The starting design is a 69-residue minibinder with two helices, set against a bacterial methylated-DNA--[protein]-cysteine S-methyltransferase, a DNA repair protein. Every structure and outcome here is a computed prediction, and none comes from an assay.

Target sequence: MNTQIHFGFFKSSLGLVAVAASARGVCSITLGDSAAALARDLGQRFREARLTRDDAKLRRELDAVAAFIDDPARGLDLPLDLVGTDFQRRVWRALREIPAGETLSYAEVARRIDAPKSFRAVAQACGANRIALAIPCHRVVRGDGGISGYRWGVDRKRVLLEREARS

Starting design: SPEELTPKEEEVDDVLERIYDDISEKLYAIARKIAESGEVPGGLVWDTVDRIQEILAEVLDELFDELTN

Folding the sequences together gives this model.
Amino acid sequence: MNTQIHFGFFKSSLGLVAVAASARGVCSITLGDSAAALARDLGQRFREARLTRDDAKLRRELDAVAAFIDDPARGLDLPLDLVGTDFQRRVWRALREIPAGETLSYAEVARRIDAPKSFRAVAQACGANRIALAIPCHRVVRGDGGISGYRWGVDRKRVLLEREARS
Amino acid sequence: SPEELTPKEEEVDDVLERIYDDISEKLYAIARKIAESGEVPGGLVWDTVDRIQEILAEVLDELFDELTN
Repeated sequence: MNTQIHFGFFKSSLGLVAVAASARGVCSITLGDSAAALARDLGQRFREARLTRDDAKLRRELDAVAAFIDDPARGLDLPLDLVGTDFQRRVWRALREIPAGETLSYAEVARRIDAPKSFRAVAQACGANRIALAIPCHRVVRGDGGISGYRWGVDRKRVLLEREARS
Repeated sequence: SPEELTPKEEEVDDVLERIYDDISEKLYAIARKIAESGEVPGGLVWDTVDRIQEILAEVLDELFDELTN
């Protein structure tokens, strides 16, 4: 109760982007086309927190995410406030090690965390990611190379992957 | 090694991965439309998505075991 979270928006080539941070770091990055929908998602995720819109307070974070979207090769090294199970955090940390321009299958991620028969739990952890881009779940694809789903839309995932391949 | 999948297990994994992905993408598309409409109050939409994906993962794990053992 009473956790303070600040959030802000910016418009990008991938649509509207919402960034939220607690005192410990960025706790949400989401993409969409409606500010109202993005704000409702934040409220749903952080039901017990005090949410305050303050773009100026988050200027550094907003600018870093915007620069990353335009040029993924520069990386996105923001302090993160990860909330999840121990298994989810293991998955998310493994995802952060995938360089721009590379992809892994769910099975390859499962092998990297020494849980080779857990690809389905890995896929669930990828879908539970609430920090787009900084935890690059868009870099996880099917074993046959096909683009799998993306919480923020397959079209955005395709654009991100194409942009990262050119970098 | 005991940490690697056998060829049979890999074949089953490939099929189940496609099923998981197909269902997940349809689920995300429905959820995005509902969330953008503003007609569902509170956090129900994405909490429901998370729960459905947990159940799907559990079911497919059980099916994997039955098909490979």

The binder's first helix runs from the target's Phe119 and Arg120 to the loop spanning target Arg142 to Trp152. Its second helix passes target Arg151, Arg130 and Gln124, then returns to Arg120. This surface is rich in arginine, and the binder meets it with several acidic side chains. Each trial makes one or more swaps in the working design, meaning the best so far, and is compared with it.

## Trial 1: Glu3Ala, Tyr20Phe

With Glu3Ala and Tyr20Phe, the design ranks about the same, and neither is kept. Binder position 3, in the opening loop, only grazes the target either way. On the first helix, Phe20 still rests against target Ala123 and lies against Gln124, but it lacks the hydroxyl for tyrosine's hydrogen bond to the Gln124 backbone. That bond appears dispensable.

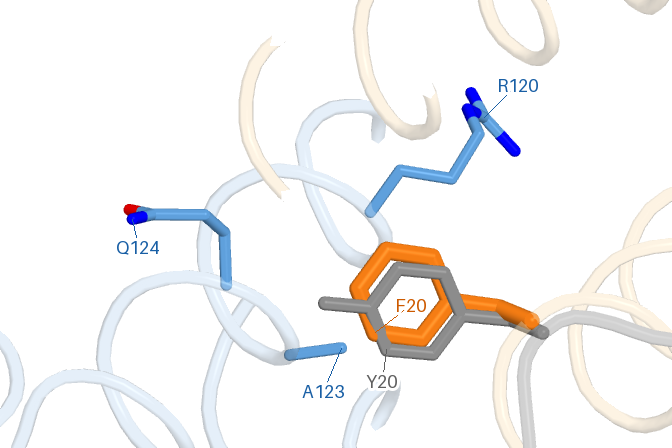
Tyr20Phe near target Arg120, Ala123 and Gln124, with the old side chain gray, the new one orange and target residues blue. These views use one predicted model apiece and draw its polar contacts as dashes; the description keeps to bonds found in a majority of the models.

## Trial 2: Glu9Asp, Phe64Gln

Glu9Asp and Phe64Gln leave the ranking essentially unchanged and are dropped. Shortening the acid on the first helix costs its salt bridge to target Lys117. Near the end of the second helix, Gln64 hydrogen-bonds to target Arg120, where phenylalanine lay against it. Either both changes matter little or they offset each other.

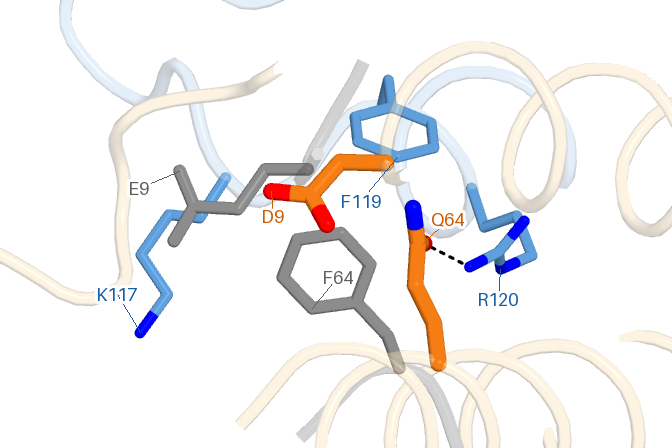
Phe64Gln and Glu9Asp, with target Lys117, Phe119 and Arg120.

## Trial 3: Gly38Asp, Gln53Tyr

The pair Gly38Asp and Gln53Tyr ranks worse. Binder Gly38, in the connecting loop, only brushes target Arg40, as Gln53 on the second helix does target Gln124 and Gly127. The variant cannot be placed reliably. Losing a flexible glycine or adding a bulky ring could each be responsible.

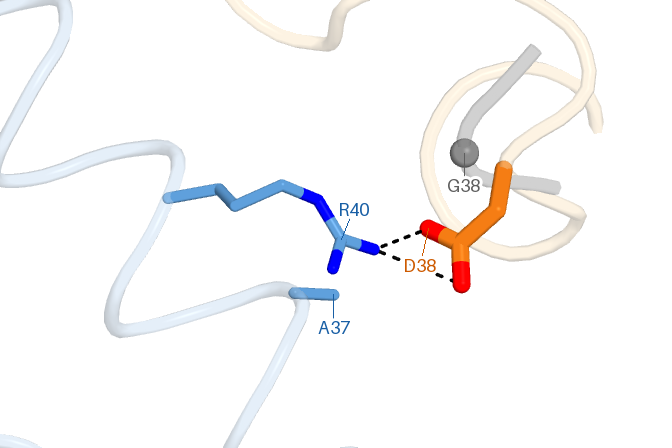
Gly38Asp beside target Ala37 and Arg40.

## Trial 4: Leu5Ser, Leu16Lys, Arg18Trp, Gly43Ser

Together, Leu5Ser, Leu16Lys, Arg18Trp and Gly43Ser rank worse. In the working design, Leu5 leans on target Lys117 and Arg18 forms a salt bridge with target Asp144, while Leu16 and Gly43 hardly reach the target. The variant's placement is uncertain. Tryptophan cannot make that bridge, and Lys16 would put positive charge near target Arg120, but no single swap can be blamed.

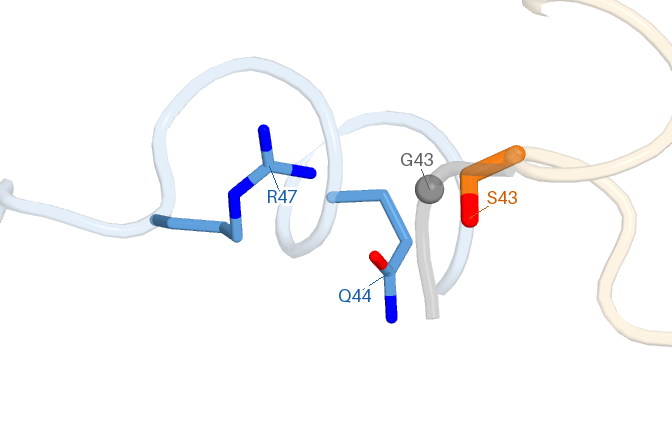
Gly43Ser near target Gln44 and Arg47.

## Trial 5: Arg32Gln, Asp61Ser

The design ranks worse with Arg32Gln and Asp61Ser. Binder Arg32, late in the first helix, hydrogen-bonds to the backbone of target Tyr150 and Arg151 and lies against Trp152. Asp61, on the second helix, pairs with target Arg120. No dependable pose emerges, plausibly because shorter, neutral side chains weaken anchors at both ends of the interface.

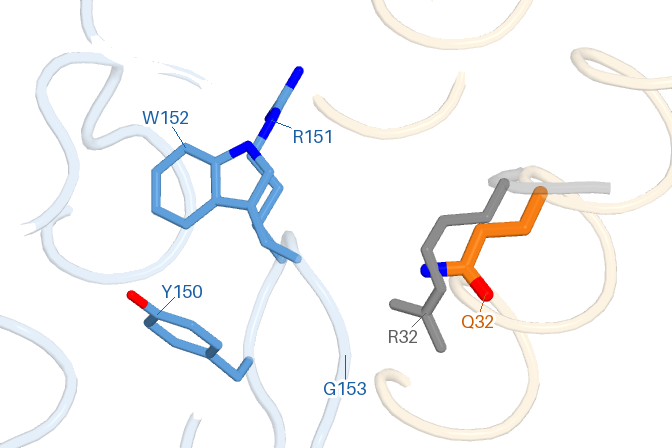
Arg32Gln with target Tyr150, Arg151, Trp152 and Gly153.

## Trial 6: Asp21Asn, Asp61Phe

Combining Asp21Asn with Asp61Phe ranks far worse. Binder Asp21, midway along the first helix, sits against target Arg142 and Ser148, so both swaps remove a negative charge beside a target arginine. Asparagine keeps nearly the same shape, which makes charge a reasonable suspect, but the pose is too uncertain to say, and Phe61 could account for the drop alone.

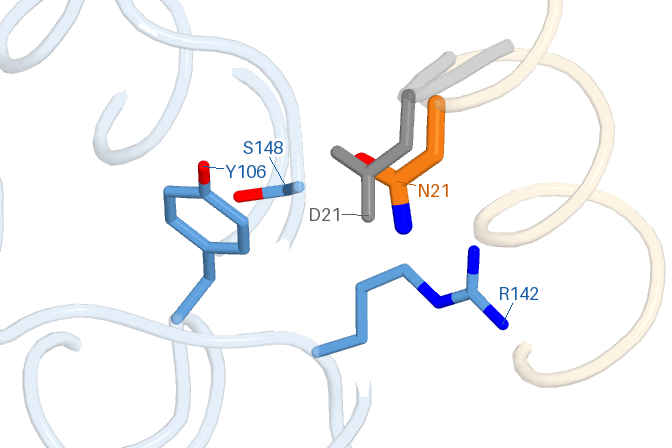
Asp21Asn among target Tyr106, Arg142 and Ser148.

## Trial 7: Glu9Asp, Arg32Tyr, Asp61Trp, Phe64Tyr

Glu9Asp, Arg32Tyr, Asp61Trp and Phe64Tyr also rank far worse. The variant has no trustworthy pose. Glu9Asp was tolerated in trial 2, so suspicion falls on the aromatics, particularly those replacing Arg32's backbone bonds and Asp61's bridge to target Arg120. Every variant lacking Asp61 has ranked lower, though always with other swaps present.

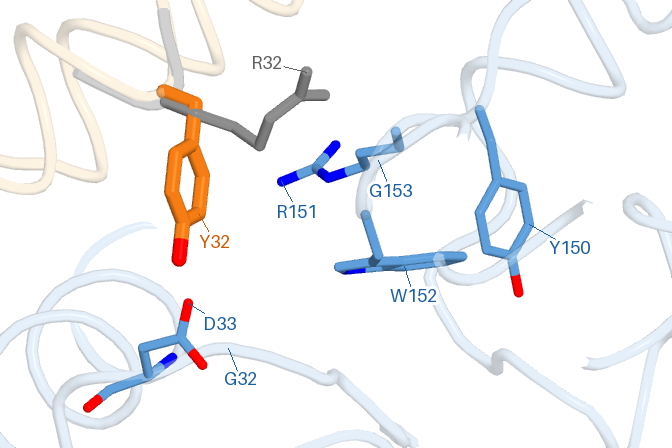
Arg32Tyr, laid onto the earlier design's pose, near target Asp33 and Tyr150 to Gly153.

## Trial 8: Tyr20Gln, Ser24Ala

With Tyr20Gln and Ser24Ala, the design ranks better, and both are carried forward. Gln20 gives up tyrosine's contacts with target Ala123 and Gln124, instead lying along Arg120 and hydrogen-bonding to its backbone. Binder position 24, a turn further on, makes no steady contact either way, but alanine favors a helix more than serine does. The gain could come from the new bond, a steadier helix or both.

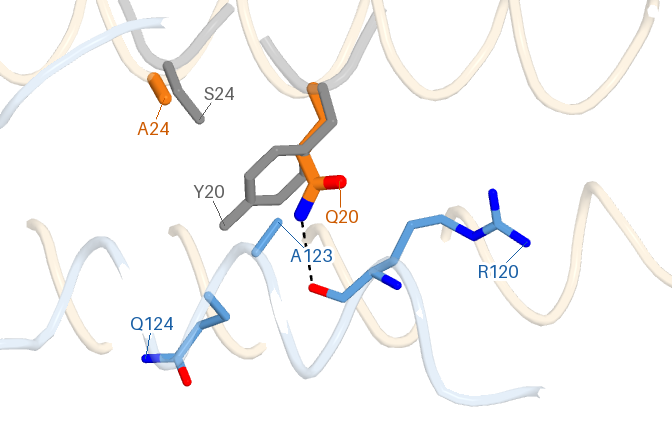
Tyr20Gln and Ser24Ala, with target Arg120, Ala123 and Gln124.

## Trial 9: Glu54Gln

Glu54Gln makes no real difference to the ranking and is not kept. Acid and amide both rest against target Gln124 from the second helix. With a neutral partner, this position seems not to need its charge.

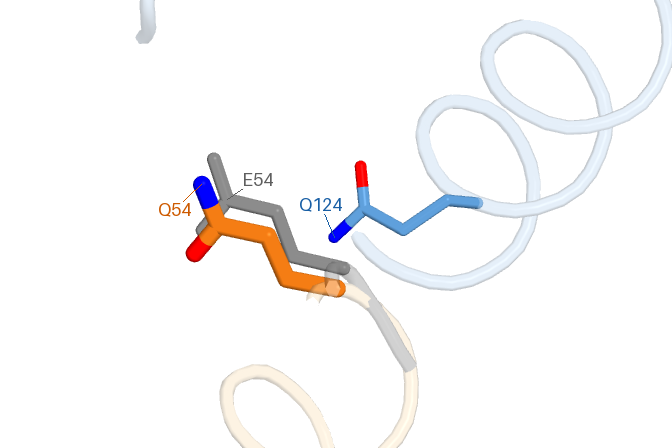
Glu54Gln against target Gln124.

## Trial 10: Phe64Gln

Alone, Phe64Gln ranks level with the working design, so phenylalanine stays. Gln64 again replaces the ring's contact with a hydrogen bond to target Arg120, and binder Leu16 settles against that arginine too. It looks like an even trade.

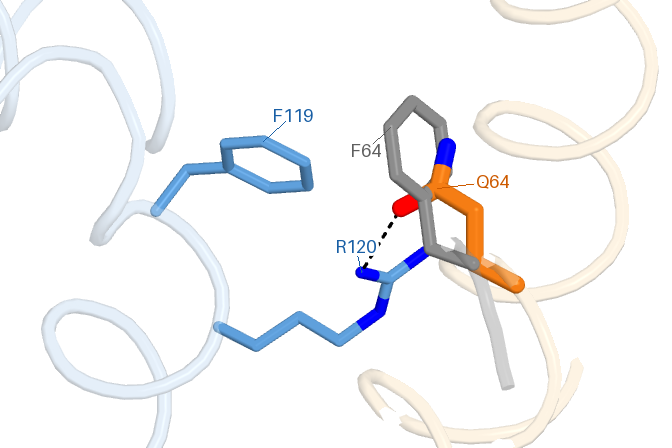
Phe64Gln near target Phe119 and Arg120.

## Trial 11: Ala57Val

Ala57Val ranks better and joins the working design. On the second helix, alanine touched only target Arg120, whereas valine also reaches Ala121 and Gln124. Its extra methyl groups probably fill spare room against the target helix. Binder Glu3 loses a contact with target Pro116, but the net result is still a gain.

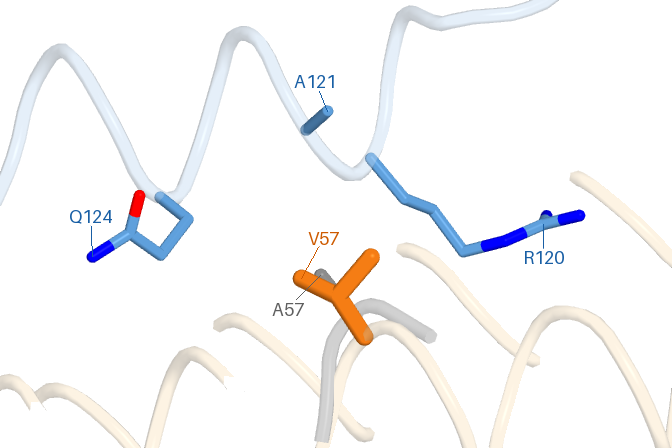
Ala57Val against target Arg120, Ala121 and Gln124.

## Trial 12: Asp50Gln, Leu60Met

The design ranks far worse with Asp50Gln and Leu60Met, both on the second helix. Asp50 formed salt bridges with target Arg130 and Arg151. Gln50 instead hydrogen-bonds to target Gln124 and the backbone of Gly127 and Ala128, and binder Asp47 also loses its bridge to Arg130. Met60 touches target Arg120 as leucine did. Neutral hydrogen bonds seem a poor substitute for these charge pairs, though methionine may share the blame.

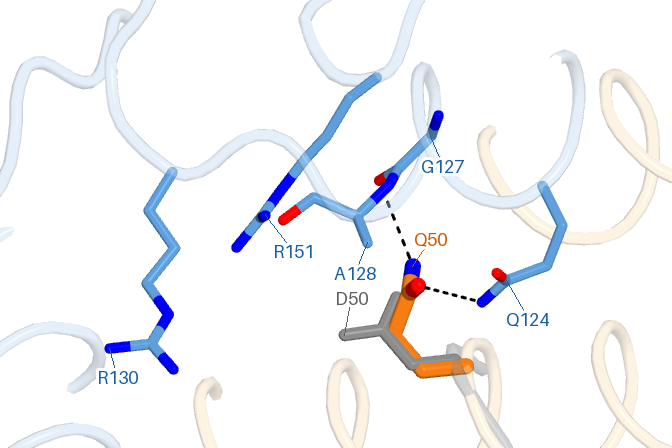
Asp50Gln with target Gln124, Gly127, Ala128, Arg130 and Arg151.

## Trial 13: Trp46Gln

Trp46Gln ranks worse. Early in the second helix, tryptophan offers target Arg151 a broad ring, a good partner for arginine's flat, charged group. Gln46 hydrogen-bonds to it instead, but binder Pro41 loses target Gln44, Asp47 loses Arg130, and Asp50 loses Ala128. The ring probably helps seat this whole end of the binder.

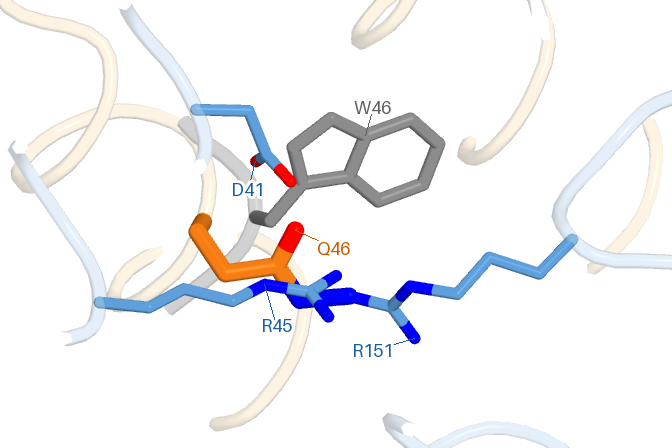
Trp46Gln near target Asp41, Arg45 and Arg151.

## Trial 14: Glu25Gln, Ile34Leu, Ala35Val, Val40Ile

As a group, Glu25Gln, Ile34Leu, Ala35Val and Val40Ile rank better, and all are kept. On the first helix, position 25 sheds its charge and shifts from target Val154 to Gly149, while Val35 keeps alanine's backbone hydrogen bond to target Arg40. Binder positions 34 and 40 have no steady target contact before or after, so they may act through the binder's own packing. The credit cannot be divided.

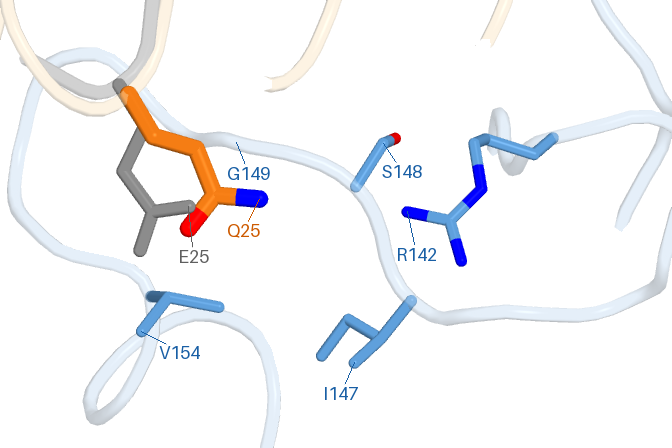
Glu25Gln near target Arg142, Ser148, Gly149 and Val154.

## Trial 15: Leu60Phe

The single swap Leu60Phe ranks worse. Both side chains lie against target Arg120, so the contacts do not explain the drop. With methionine also part of a lower-ranked variant, leucine's particular shape may suit this spot.

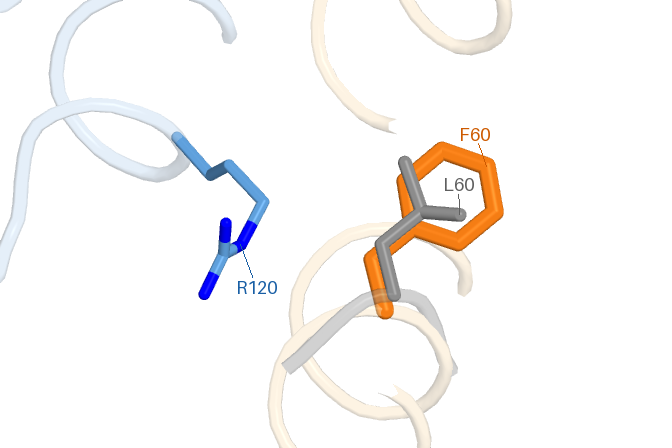
Leu60Phe against target Arg120.

## Trial 16: Glu17Trp, Gly43Asn

Glu17Trp with Gly43Asn ranks worse. Glu17, on the first helix, lay against target Arg142 and hydrogen-bonded to the Gly143 backbone. Trp17 spreads over target Tyr106, Ala123 and Arg142 but loses that bond, and binder Asp21 loses touch with Arg142. Asn43, on the second helix, now rests against target Gln44. The added surface may not repay the disturbed acids around Arg142, though Asn43 could also contribute.

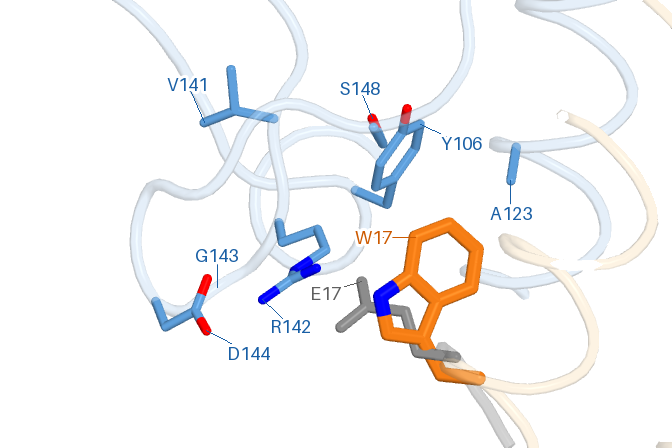
Glu17Trp among target Tyr106, Ala123, Arg142 and Gly143.

## Trial 17: Tyr28Leu

With Tyr28Leu, the design ranks worse. From the first helix, leucine touches the same target residues, Gly149, Tyr150 and Arg151. Binder Arg32 gains contact with target Gly153, while Val35 loses its backbone bond to target Arg40. A flat ring probably covers this loop better and helps position the end of the helix.

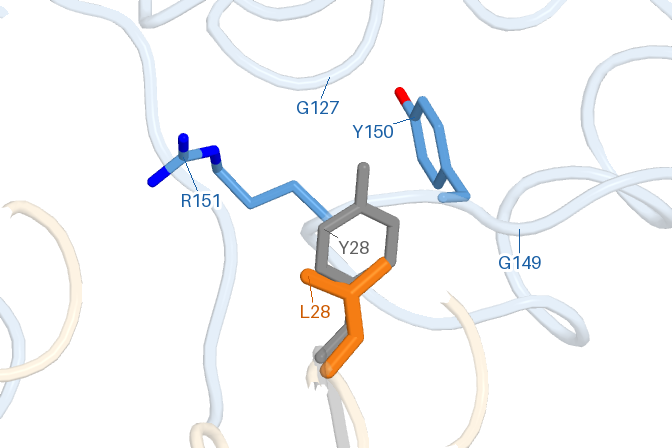
Tyr28Leu against target Gly149, Tyr150 and Arg151.

## Trial 18: Leu16His, Leu60Asn

Leu16His and Leu60Asn together rank far worse. Leu16 only skimmed target Arg120, whereas His16 hydrogen-bonds to it and touches Phe119. Asn60 still meets Arg120, and binder Glu9 regains its bridge to target Lys117. However, binder Asp61 loses its salt bridge to Arg120, Gln20 stops lying along that arginine, and Asp50 loses target Ala128. The new contacts apparently come at the expense of more useful ones.

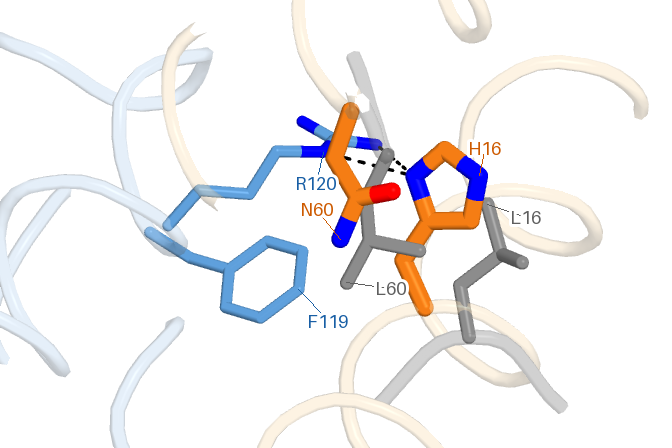
Leu16His and Leu60Asn around target Phe119 and Arg120.

## The overall best

The design from trial 14 is the overall best. It ranks far better than the start, and its interface is predicted with confidence. It carries Tyr20Gln, Ser24Ala, Glu25Gln, Ile34Leu, Ala35Val, Val40Ile and Ala57Val.

Final design: SPEELTPKEEEVDDVLERIQDDIAQKLYAIARKLVESGEIPGGLVWDTVDRIQEILVEVLDELFDELTN

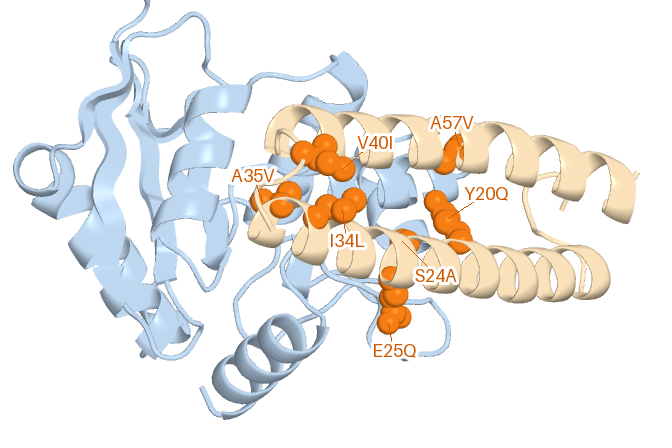
The whole final complex, with the target pale blue, the binder pale orange and side chains that differ from the start as orange spheres.

## What this target wants

The predictions favor acids facing the target's arginines: binder Asp13 and Asp61 at Arg120, Glu17 and Asp21 at Arg142, and Asp47 and Asp50 at Arg130. Binder Arg18 complements target Asp144, and Arg32 bonds to the backbone of target Tyr150 and Arg151. The evidence for these comes from modelled contacts and combined swaps.

Single swaps give clearer support for aromatic rings at binder positions 28 and 46, by target Arg151, and for compact hydrophobic side chains, Val57 and Leu60, by target Arg120. Gln20 and Gln25 belong to favored combinations, while positions 54 and 64 tolerate glutamine without gain.

The predictions argue against neutralizing the arginine-facing acids, replacing them with bulky rings, or giving up Tyr28, Trp46 or Leu60. An extra hydrogen bond or a wider contact is unlikely to help if it disrupts the charge pairs nearby.